Mutational analysis of a nanobody modelled against a TonB C-terminal domain

The target was a TonB C-terminal domain-containing protein from a Flavobacteriales bacterium, and the binder was a nanobody of 124 residues.

Target sequence: MNKLIITLFLIVPLVGLSQSSEELKFDELFTQLDTMPTYVDGEEALLQFFNENSSMKFIKKKKYGSLVSINFIVSKEGKVYEPKVLVSTTKEKGEEVKRLILLTHWEPGIRKGKKVNVSHNLVVNVE

Starting nanobody: QVQLVESGGGLVQPGGSLRLSCAASGFTSRVLYMGWFRQDPGKEREFVAALSESGDIIAYADSVKGRFTISRDNAKNTLYLQMNNPKPEDTAVYYCARFVQRRVGGSPRVHDYWGQGTQVTVSS

Predicted starting complex, target first:
């Protein structure tokens, strides 16, 4: 059932089969972009957004036990897909970051002057 | 084929020490994180410790704060968990994991790989 997260994600959209057959295409490996995806209005705005939309406290400086690392897809339209918590010091922190990231919109990655879908890694610190 | 094999589990006394090893083979894709997780029967798997491939990021669960140390030996392609001052609450099956970025149908995705687990029992 845990691996069904990907399946549920593909089923949830109104046209799940169409989304599956038209899955996001990744033209380039993460490390070969000219410009990485960035949060609209920058990293400080992302931190503020998290703090405004969560009962948890998000902090700039790493503290013992604060780390959450999450991977997600940023589409060429700037939308977030398929979040996966890679590292989280507690289950609760990971689930909260996963919830929050799905509410965000990003400037997409750029490869040779074109917006592309990318797999993006984010590290945040949660008290 | 990719493989993770844990070893070093067993019975340990409270306040003693134990070192777990995880030998990796067959991995050719980019590794993002390597880590240790643990699970009691009937419970969800919980995070213990992880480090990034570069070694710049190291994280621990609060429950093992100051007692466990994650490390690696790149020459042996082996990840370690040094368990100092274990408590009965640390009794679990310990799994090592790798989070790997791999292309599937041209798309780079993150996949998780797990070992078979090694039992650690801390006597009460």
């Amino acid at each position: 059932m845990n691996k069904l997260i990907i399946t549920l994600f593909l089923i949830v959209p109104l046209v799940g089969l169409s989304q599956s057959s038209e899955e996001l295409k990744f033209d380039e490996l993460f490390t070969q972009l000219d410009t990485m995806p960035t949060y609209v209005d920058g990293e400080e705005a992302l931190l503020q957004f998290f703090n405004e939309n969560s009962s948890m406290k998000f902090i700039k400086k790493k503290k013992y036990g604060s780390l959450v690392s999450i991977n997600f897809i940023v589409s060429k339209e700037g939308k977030v897909y398929e979040p996966k918590v890679l590292v989280s010091t507690t289950k609760e922190k990971g689930e909260e970051v996963k919830r929050l990231i799905l509410l965000t919109h990003w400037e997409p990655g750029i490869r040779k002057g074109k917006k592309v879908n990318v797999s993006h890694n984010l590290v945040v610190n949660v008290e | 084929q990719v493989q993770l094999v844990e070893s070093g589990g067993g019975l340990v006394q409270p306040g003693g020490s134990l070192r777990l090893s995880c030998a990796a083979s067959g991995f050719t894709s980019r590794v993002l994180y390597m880590g240790w997780f643990r699970q009691d029967p009937g419970k969800e798997r919980e995070f213990v410790a992880a480090l990034s491939e570069s070694g710049d990021i190291i994280a621990y669960a609060d429950s093992v704060k100051g007692r466990f140390t994650i490390s690696r030996d790149n020459a042996k392609n082996t990840l370690y968990l040094q368990m100092n001052n274990p408590k009965p609450e640390d009794t679990a099956v310990y799994y090592c994991a790798r989070f790997v970025q791999r292309r599937v149908g041209g798309s780079p995705r993150v996949h998780d790989y797990w070992g078979q687990g090694t039992q650690v029992t801390v006597s009460s």

Residues were numbered sequentially along each chain, without an antibody numbering scheme. All structures and effects on binding came from computational prediction, and none was measured.

The starting nanobody lay across the target's strands. Its CDR1 residue Y33 rested on target S69, L86 and V87 and hydrogen-bonded to S69, while binder F47, A50, A59, F99 and V110 covered the surrounding, largely hydrophobic surface. In CDR3, Q101 hydrogen-bonded to target S119, P108 lay against target L29, and salt bridges joined R109 to target E23 and E82, and D112 to target K84. Framework E44 paired with target K91, and framework Y60 and K65 met target Y64. Each mutant was made from, and compared with, the best design so far, termed the reference.

1. The double mutant L32R, S107P was less likely to bind, by the model. In the reference, CDR1 L32 only grazed target L86 and N121, and CDR3 S107 grazed target F26. The mutant could not be placed reliably. A new charge beside the hydrophobic patch or a proline constraining the loop could have been responsible, but the two were not separated.

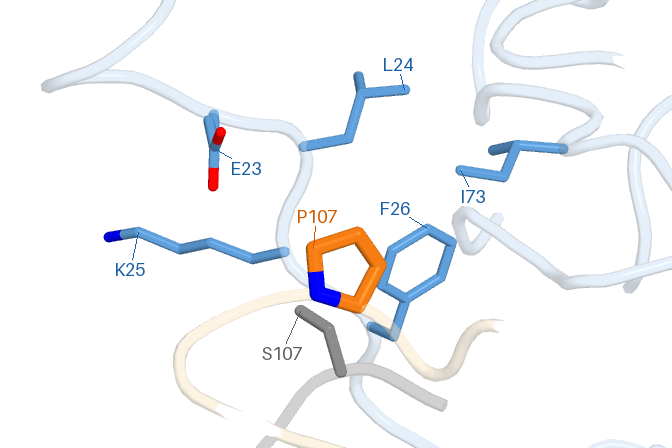
S107P laid onto the earlier pose near target E23, L24, K25, F26 and I73, with the old side chain gray, the new one orange and target residues blue, as in all close-ups. These views use one predicted model apiece and draw its polar contacts as dashes; the text goes by what most predictions agree on, which may be fewer bonds.

2. With Y33G, computed binding went down sharply. Glycine removed both the ring that covered target S69, L86 and V87 and the hydroxyl that bonded to S69, and no dependable binding geometry emerged. The substitution probably left a gap in the middle of the interface.

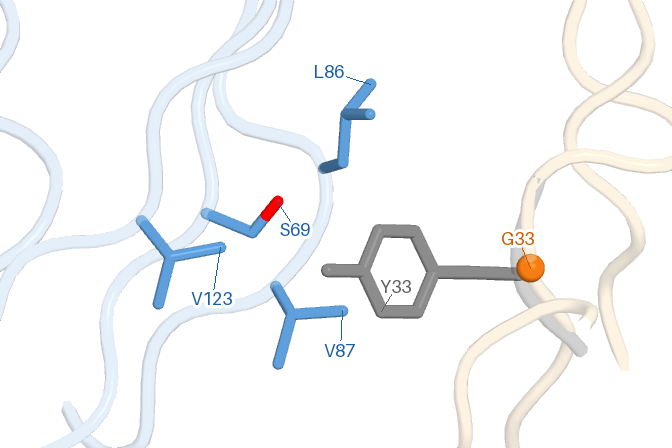
Y33G laid onto the earlier pose, with target S69, L86, V87 and V123.

3. The combination of L32N and Y33L was predicted to be deleterious, and the position of the nanobody became uncertain. Leucine kept position 33 hydrophobic but may have lacked the reach and flat face of a ring against target S69, L86 and V87. The polar replacement of its neighbour L32 could also have contributed.

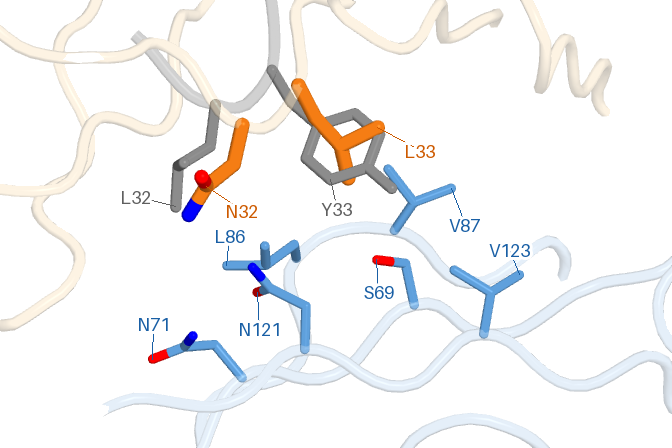
Y33L and L32N, with target S69, N71, L86, V87, N121 and V123.

4. Predicted binding was reduced by R109Y. The CDR3 arginine had formed salt bridges with target E23 and E82, which a neutral tyrosine could not reproduce, and the model did not settle on a complex. This acidic part of the target appeared to call for a positive charge.

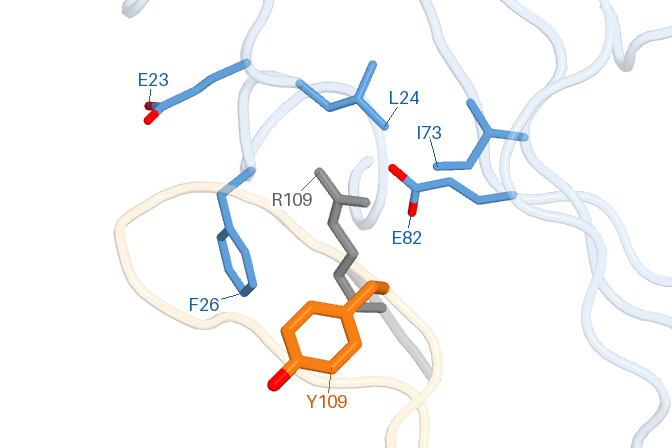
R109Y, with target E23, L24, F26, I73 and E82.

5. Y33S lowered computed binding and left the arrangement of the complex in doubt. Serine retained a hydroxyl, but on a side chain far too short to cover target L86 and V87 as tyrosine had. A hydroxyl alone did not appear to be enough at this site.

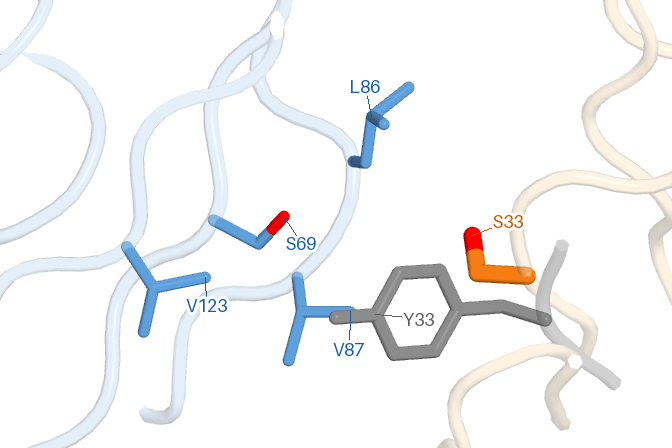
Y33S, with target S69, L86, V87 and V123.

6. The Y33F mutant was far more likely to bind, by the model. The ring gave up its hydrogen bond to target S69 and its contact with L86, stayed against S69 and V87, and reached V123. The nanobody shifted: binder K65 left target Y64, while CDR2 I57 met target K61, and I58 met target Y64 and formed a backbone hydrogen bond with target K63. Losing the hydroxyl plausibly let the ring settle better among nonpolar side chains. This mutant became the reference.

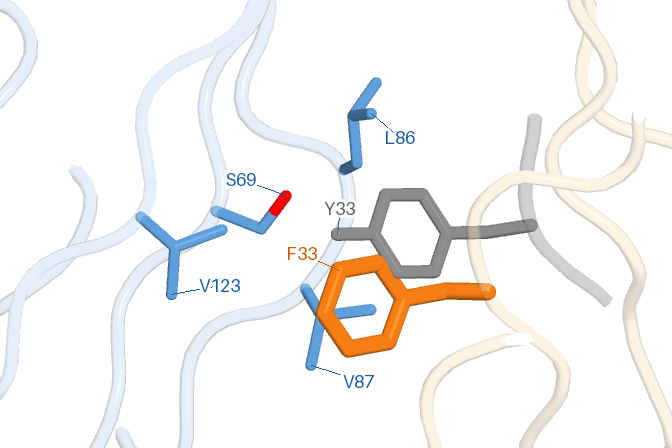
Y33F, with target S69, L86, V87 and V123.

7. R109M was predicted to be strongly deleterious. In the new reference, the arginine lay along target L29 and paired with target E82, whereas methionine merely brushed L29. Hydrogen bonds from binder S107 to the target D27 backbone and from binder V110 to target K84 also disappeared. As with tyrosine, removing the charge seemed to cost CDR3 an anchor, even though methionine is similarly long and flexible.

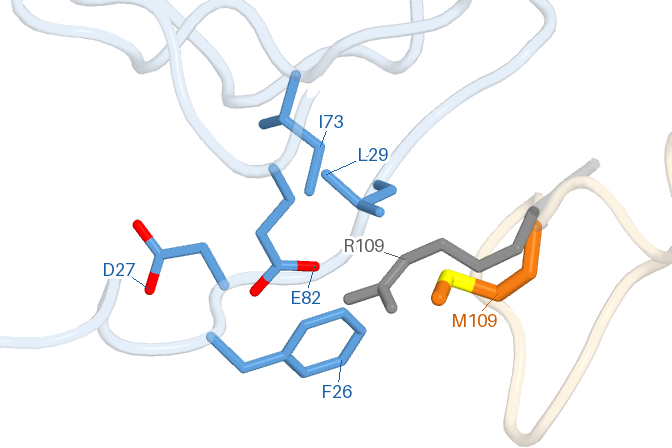
R109M, with target F26, D27, L29, I73 and E82.

8. Computed binding went up with R102E and P108D together, and both were carried forward. CDR3 position 102 had no persistent target contact before or after. P108 had rested against target L29 and T31, whereas D108 hydrogen-bonded to T31 and made a backbone-to-backbone bond with L29, plausibly using the amide hydrogen that proline lacks. Elsewhere, binder Q101 gained a hydrogen bond to target N121, binder I57 moved from target K61 to L67, and the F33 contact with target V123 and the I58 bond to target K63 lapsed. The contacts pointed to D108, but neither mutation was tested alone.

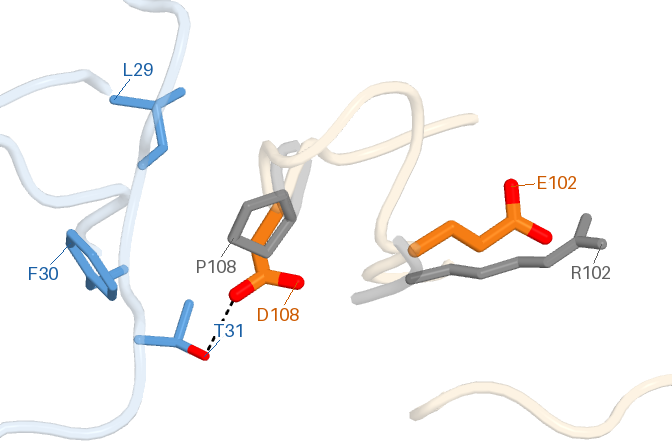
P108D and R102E, with target L29, F30 and T31.

9. Predicted binding was improved by I57F, which entered the reference. The CDR2 isoleucine had contacted target L67, while the larger phenylalanine spanned target K61 and V123. Binder F33 now reached target L67 and V123, and binder L32 met target N121, although framework contacts with target S88 and Y64 were lost. The ring probably suited the nonpolar surface offered by the valine and the lysine's hydrocarbon chain.

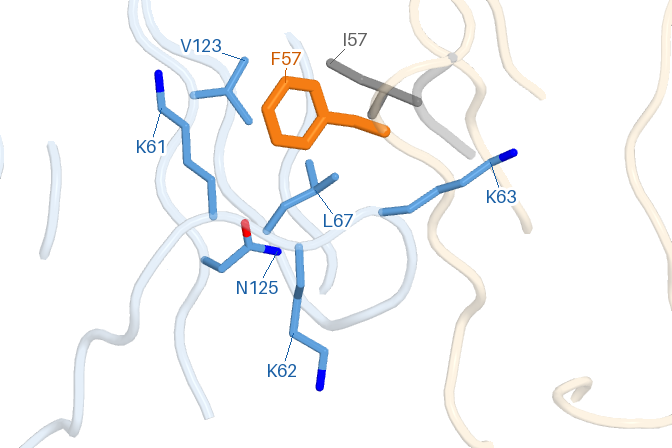
I57F, with target K61, K62, K63, L67, V123 and N125.

10. G55N left predicted binding essentially unchanged and was not retained. Glycine and asparagine alike made only glancing contact with target K63, consistent with a CDR2 position at the rim of the interface. A distant hydrogen bond from binder S107 to the target F26 backbone was lost without evident cost.

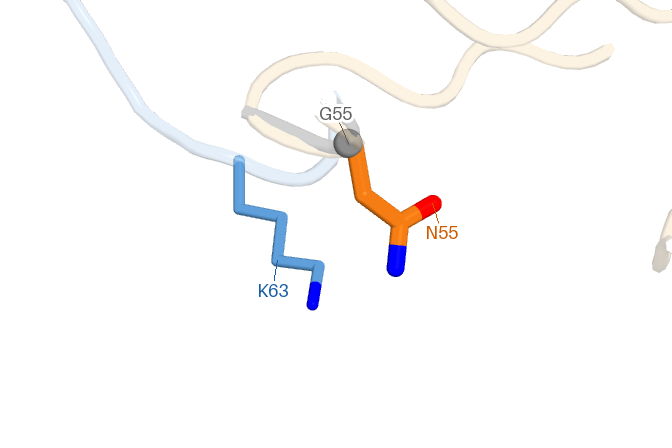
G55N, with target K63.

11. The mutant carrying F33Q and D108R was much less likely to bind, by the model, and no reliable placement was found. Glutamine put a polar amide where the ring had lain against target L67, S69, V87 and V123. Arginine put a long, positive side chain where aspartate had hydrogen-bonded to target T31. Either change could have disrupted the interface.

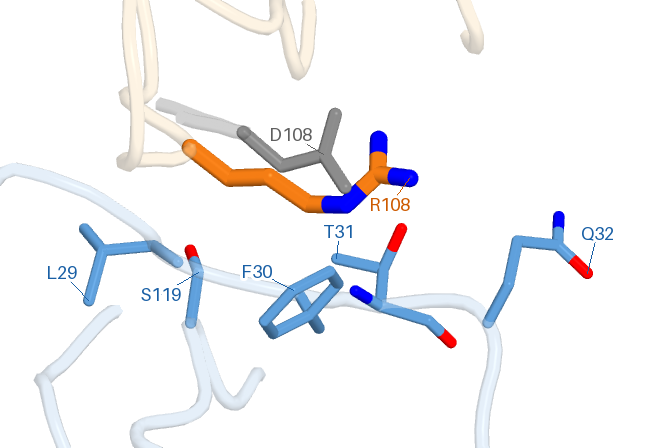
D108R laid onto the earlier pose, with target L29, F30, T31, Q32 and S119.

12. The reversion F33Y caused a large fall in computed binding. Tyrosine recovered its hydrogen bond to target S69 and its contact with L86, but let go of L67 and V123. Binder L32 and F99 also lost their contacts with target N121 and V87, respectively. The hydroxyl was thus disfavored in two backgrounds, perhaps because satisfying it held the ring in a poorer position.

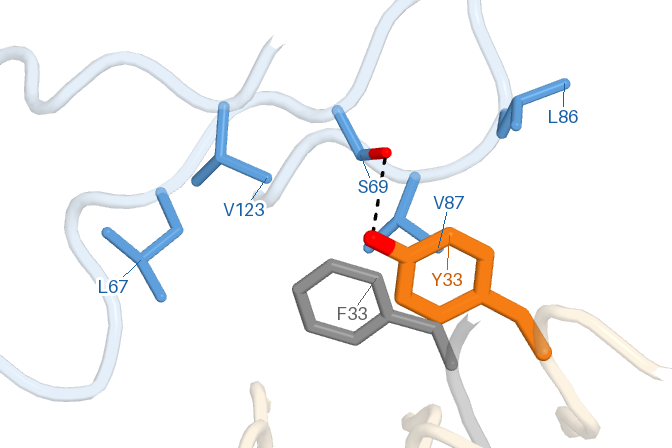
F33Y, with target L67, S69, L86, V87 and V123.

13. Together, R30Y and D56H reduced predicted binding severely. CDR1 position 30 lost its faint contact with target N121, and CDR2 position 56, previously at the fringe of target K62 and K63, remained near K62 alone. Binder F33 also lost target L67 and V123, and binder F57 lost target K61. The marginal contacts of the mutated residues did not explain so large an effect, which may have arisen indirectly through the two rings.

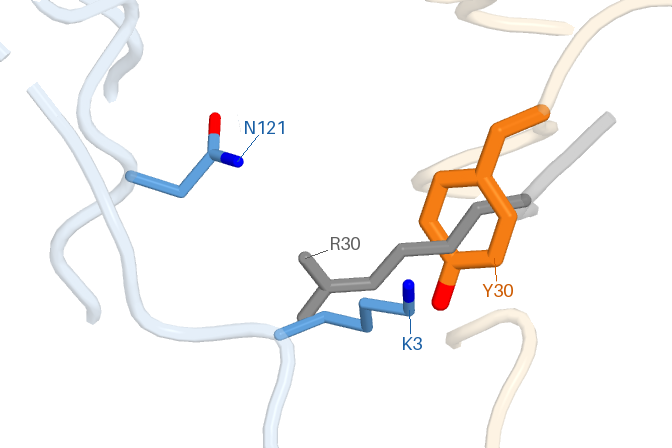
R30Y, with target K3 and N121.

14. G55S combined with F99Q was predicted to be deleterious. Serine, like glycine, scarcely reached target K63. In CDR3, F99 had covered target L86 and V87, but glutamine kept only L86, and binder L32 parted from target N121. Since position 55 had tolerated asparagine, reduced hydrophobic cover at 99 was the likelier cause, though it was not isolated.

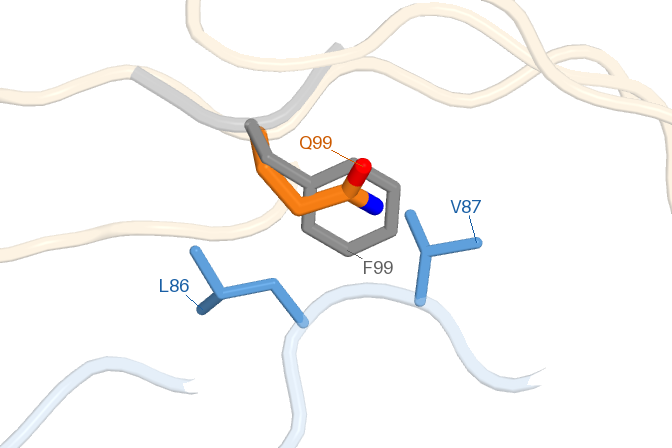
F99Q, with target L86 and V87.

15. D112T was predicted to be neutral, and the reference stood. The CDR3 salt bridge to target K84 gave way to a marginal contact, and binder S107 lost hydrogen bonds to the backbone of target F26 and D27. Unlike the ion pair at R109, this one appeared dispensable, possibly because it gained little over interaction with water.

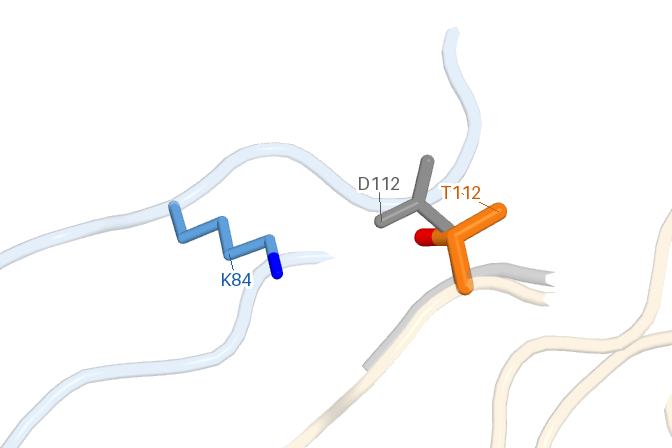
D112T, with target K84.

16. Computed binding hardly moved with R103L, which was not kept. The CDR3 arginine had hydrogen-bonded to the target L29 backbone and lain against target F30, while leucine made no lasting contact. Binder D108 also lost its bond to the target T31 backbone. The remaining CDR3 contacts may have been sufficient to hold this target loop.

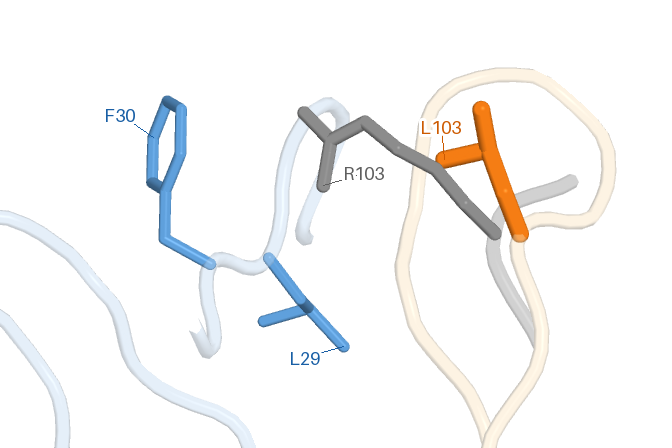
R103L, with target L29 and F30.

17. Introducing F57K and G106Y made the nanobody less likely to bind, by the model. Lysine kept the contact with target V123 but lost target K61, while CDR3 position 106 still only skimmed target D27, E28 and L29. Binder I58 and S107 lost hydrogen bonds to the backbone of target K63 and L29, respectively, and binder F99 left target V87. Repulsion from the target's K61–K63 stretch was a plausible cause, as was replacing a flexible loop glycine.

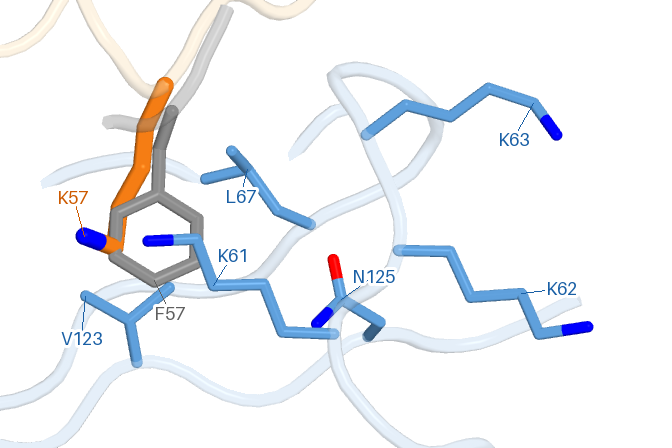
F57K, with target K61, K62, K63, L67, V123 and N125.

18. With D56Y, predicted binding was about the same. Tyrosine lay against target K62 and K63, which the CDR2 aspartate had only grazed, yet the added contact brought no advantage. It may simply have offset the loss of a negative charge near these lysines, and the mutation was not adopted.

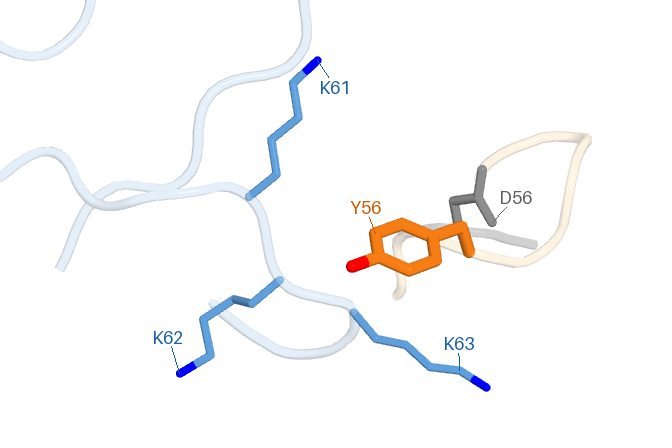
D56Y, with target K61, K62 and K63.

The best design was therefore mutant 9, which carried Y33F, I57F, R102E and P108D. Its predicted binding was far better than that of the starting nanobody, and its interface was modelled with confidence.

Final nanobody: QVQLVESGGGLVQPGGSLRLSCAASGFTSRVLFMGWFRQDPGKEREFVAALSESGDFIAYADSVKGRFTISRDNAKNTLYLQMNNPKPEDTAVYYCARFVQERVGGSDRVHDYWGQGTQVTVSS

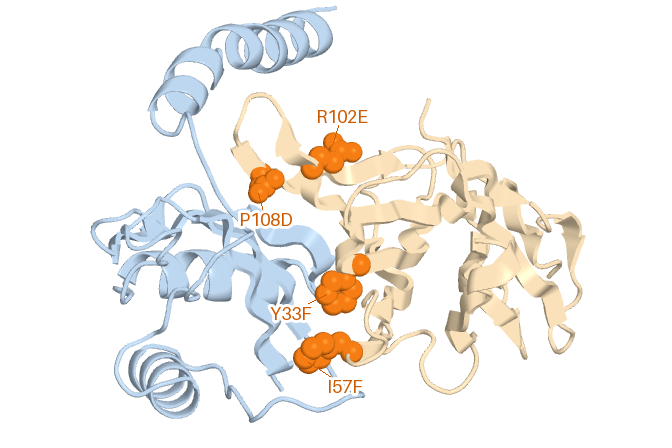
The whole final complex, with the target pale blue, the binder pale orange and the side chains that differ from the start as orange spheres.

Overall, the predictions favored a hydrophobic, aromatic centre against the target's strands. The clearest preference was for phenylalanine at binder position 33, facing target L67, S69, V87 and V123. A second phenylalanine at 57 extended this surface toward target K61, and binder F47 and F99 flanked it over target V87. Beside this centre, the model favored arginine at binder position 109, paired with target E82. It also favored aspartate at 108, bonded to target L29 and T31, although that gain was seen only together with R102E. Binder positions 55, 56, 103 and 112 each tolerated a single substitution without predicted benefit.

The changes to avoid, by these predictions, were tyrosine or a small side chain at 33 and loss of the positive charge at 109. Leucine or glutamine at 33, lysine at 57, glutamine at 99 and arginine at 108 were also suspect, though each appeared only in a double mutant. For this target, the model favored well-fitted nonpolar rings and a specific charged anchor over simply adding hydrogen bonds or contacts at the rim.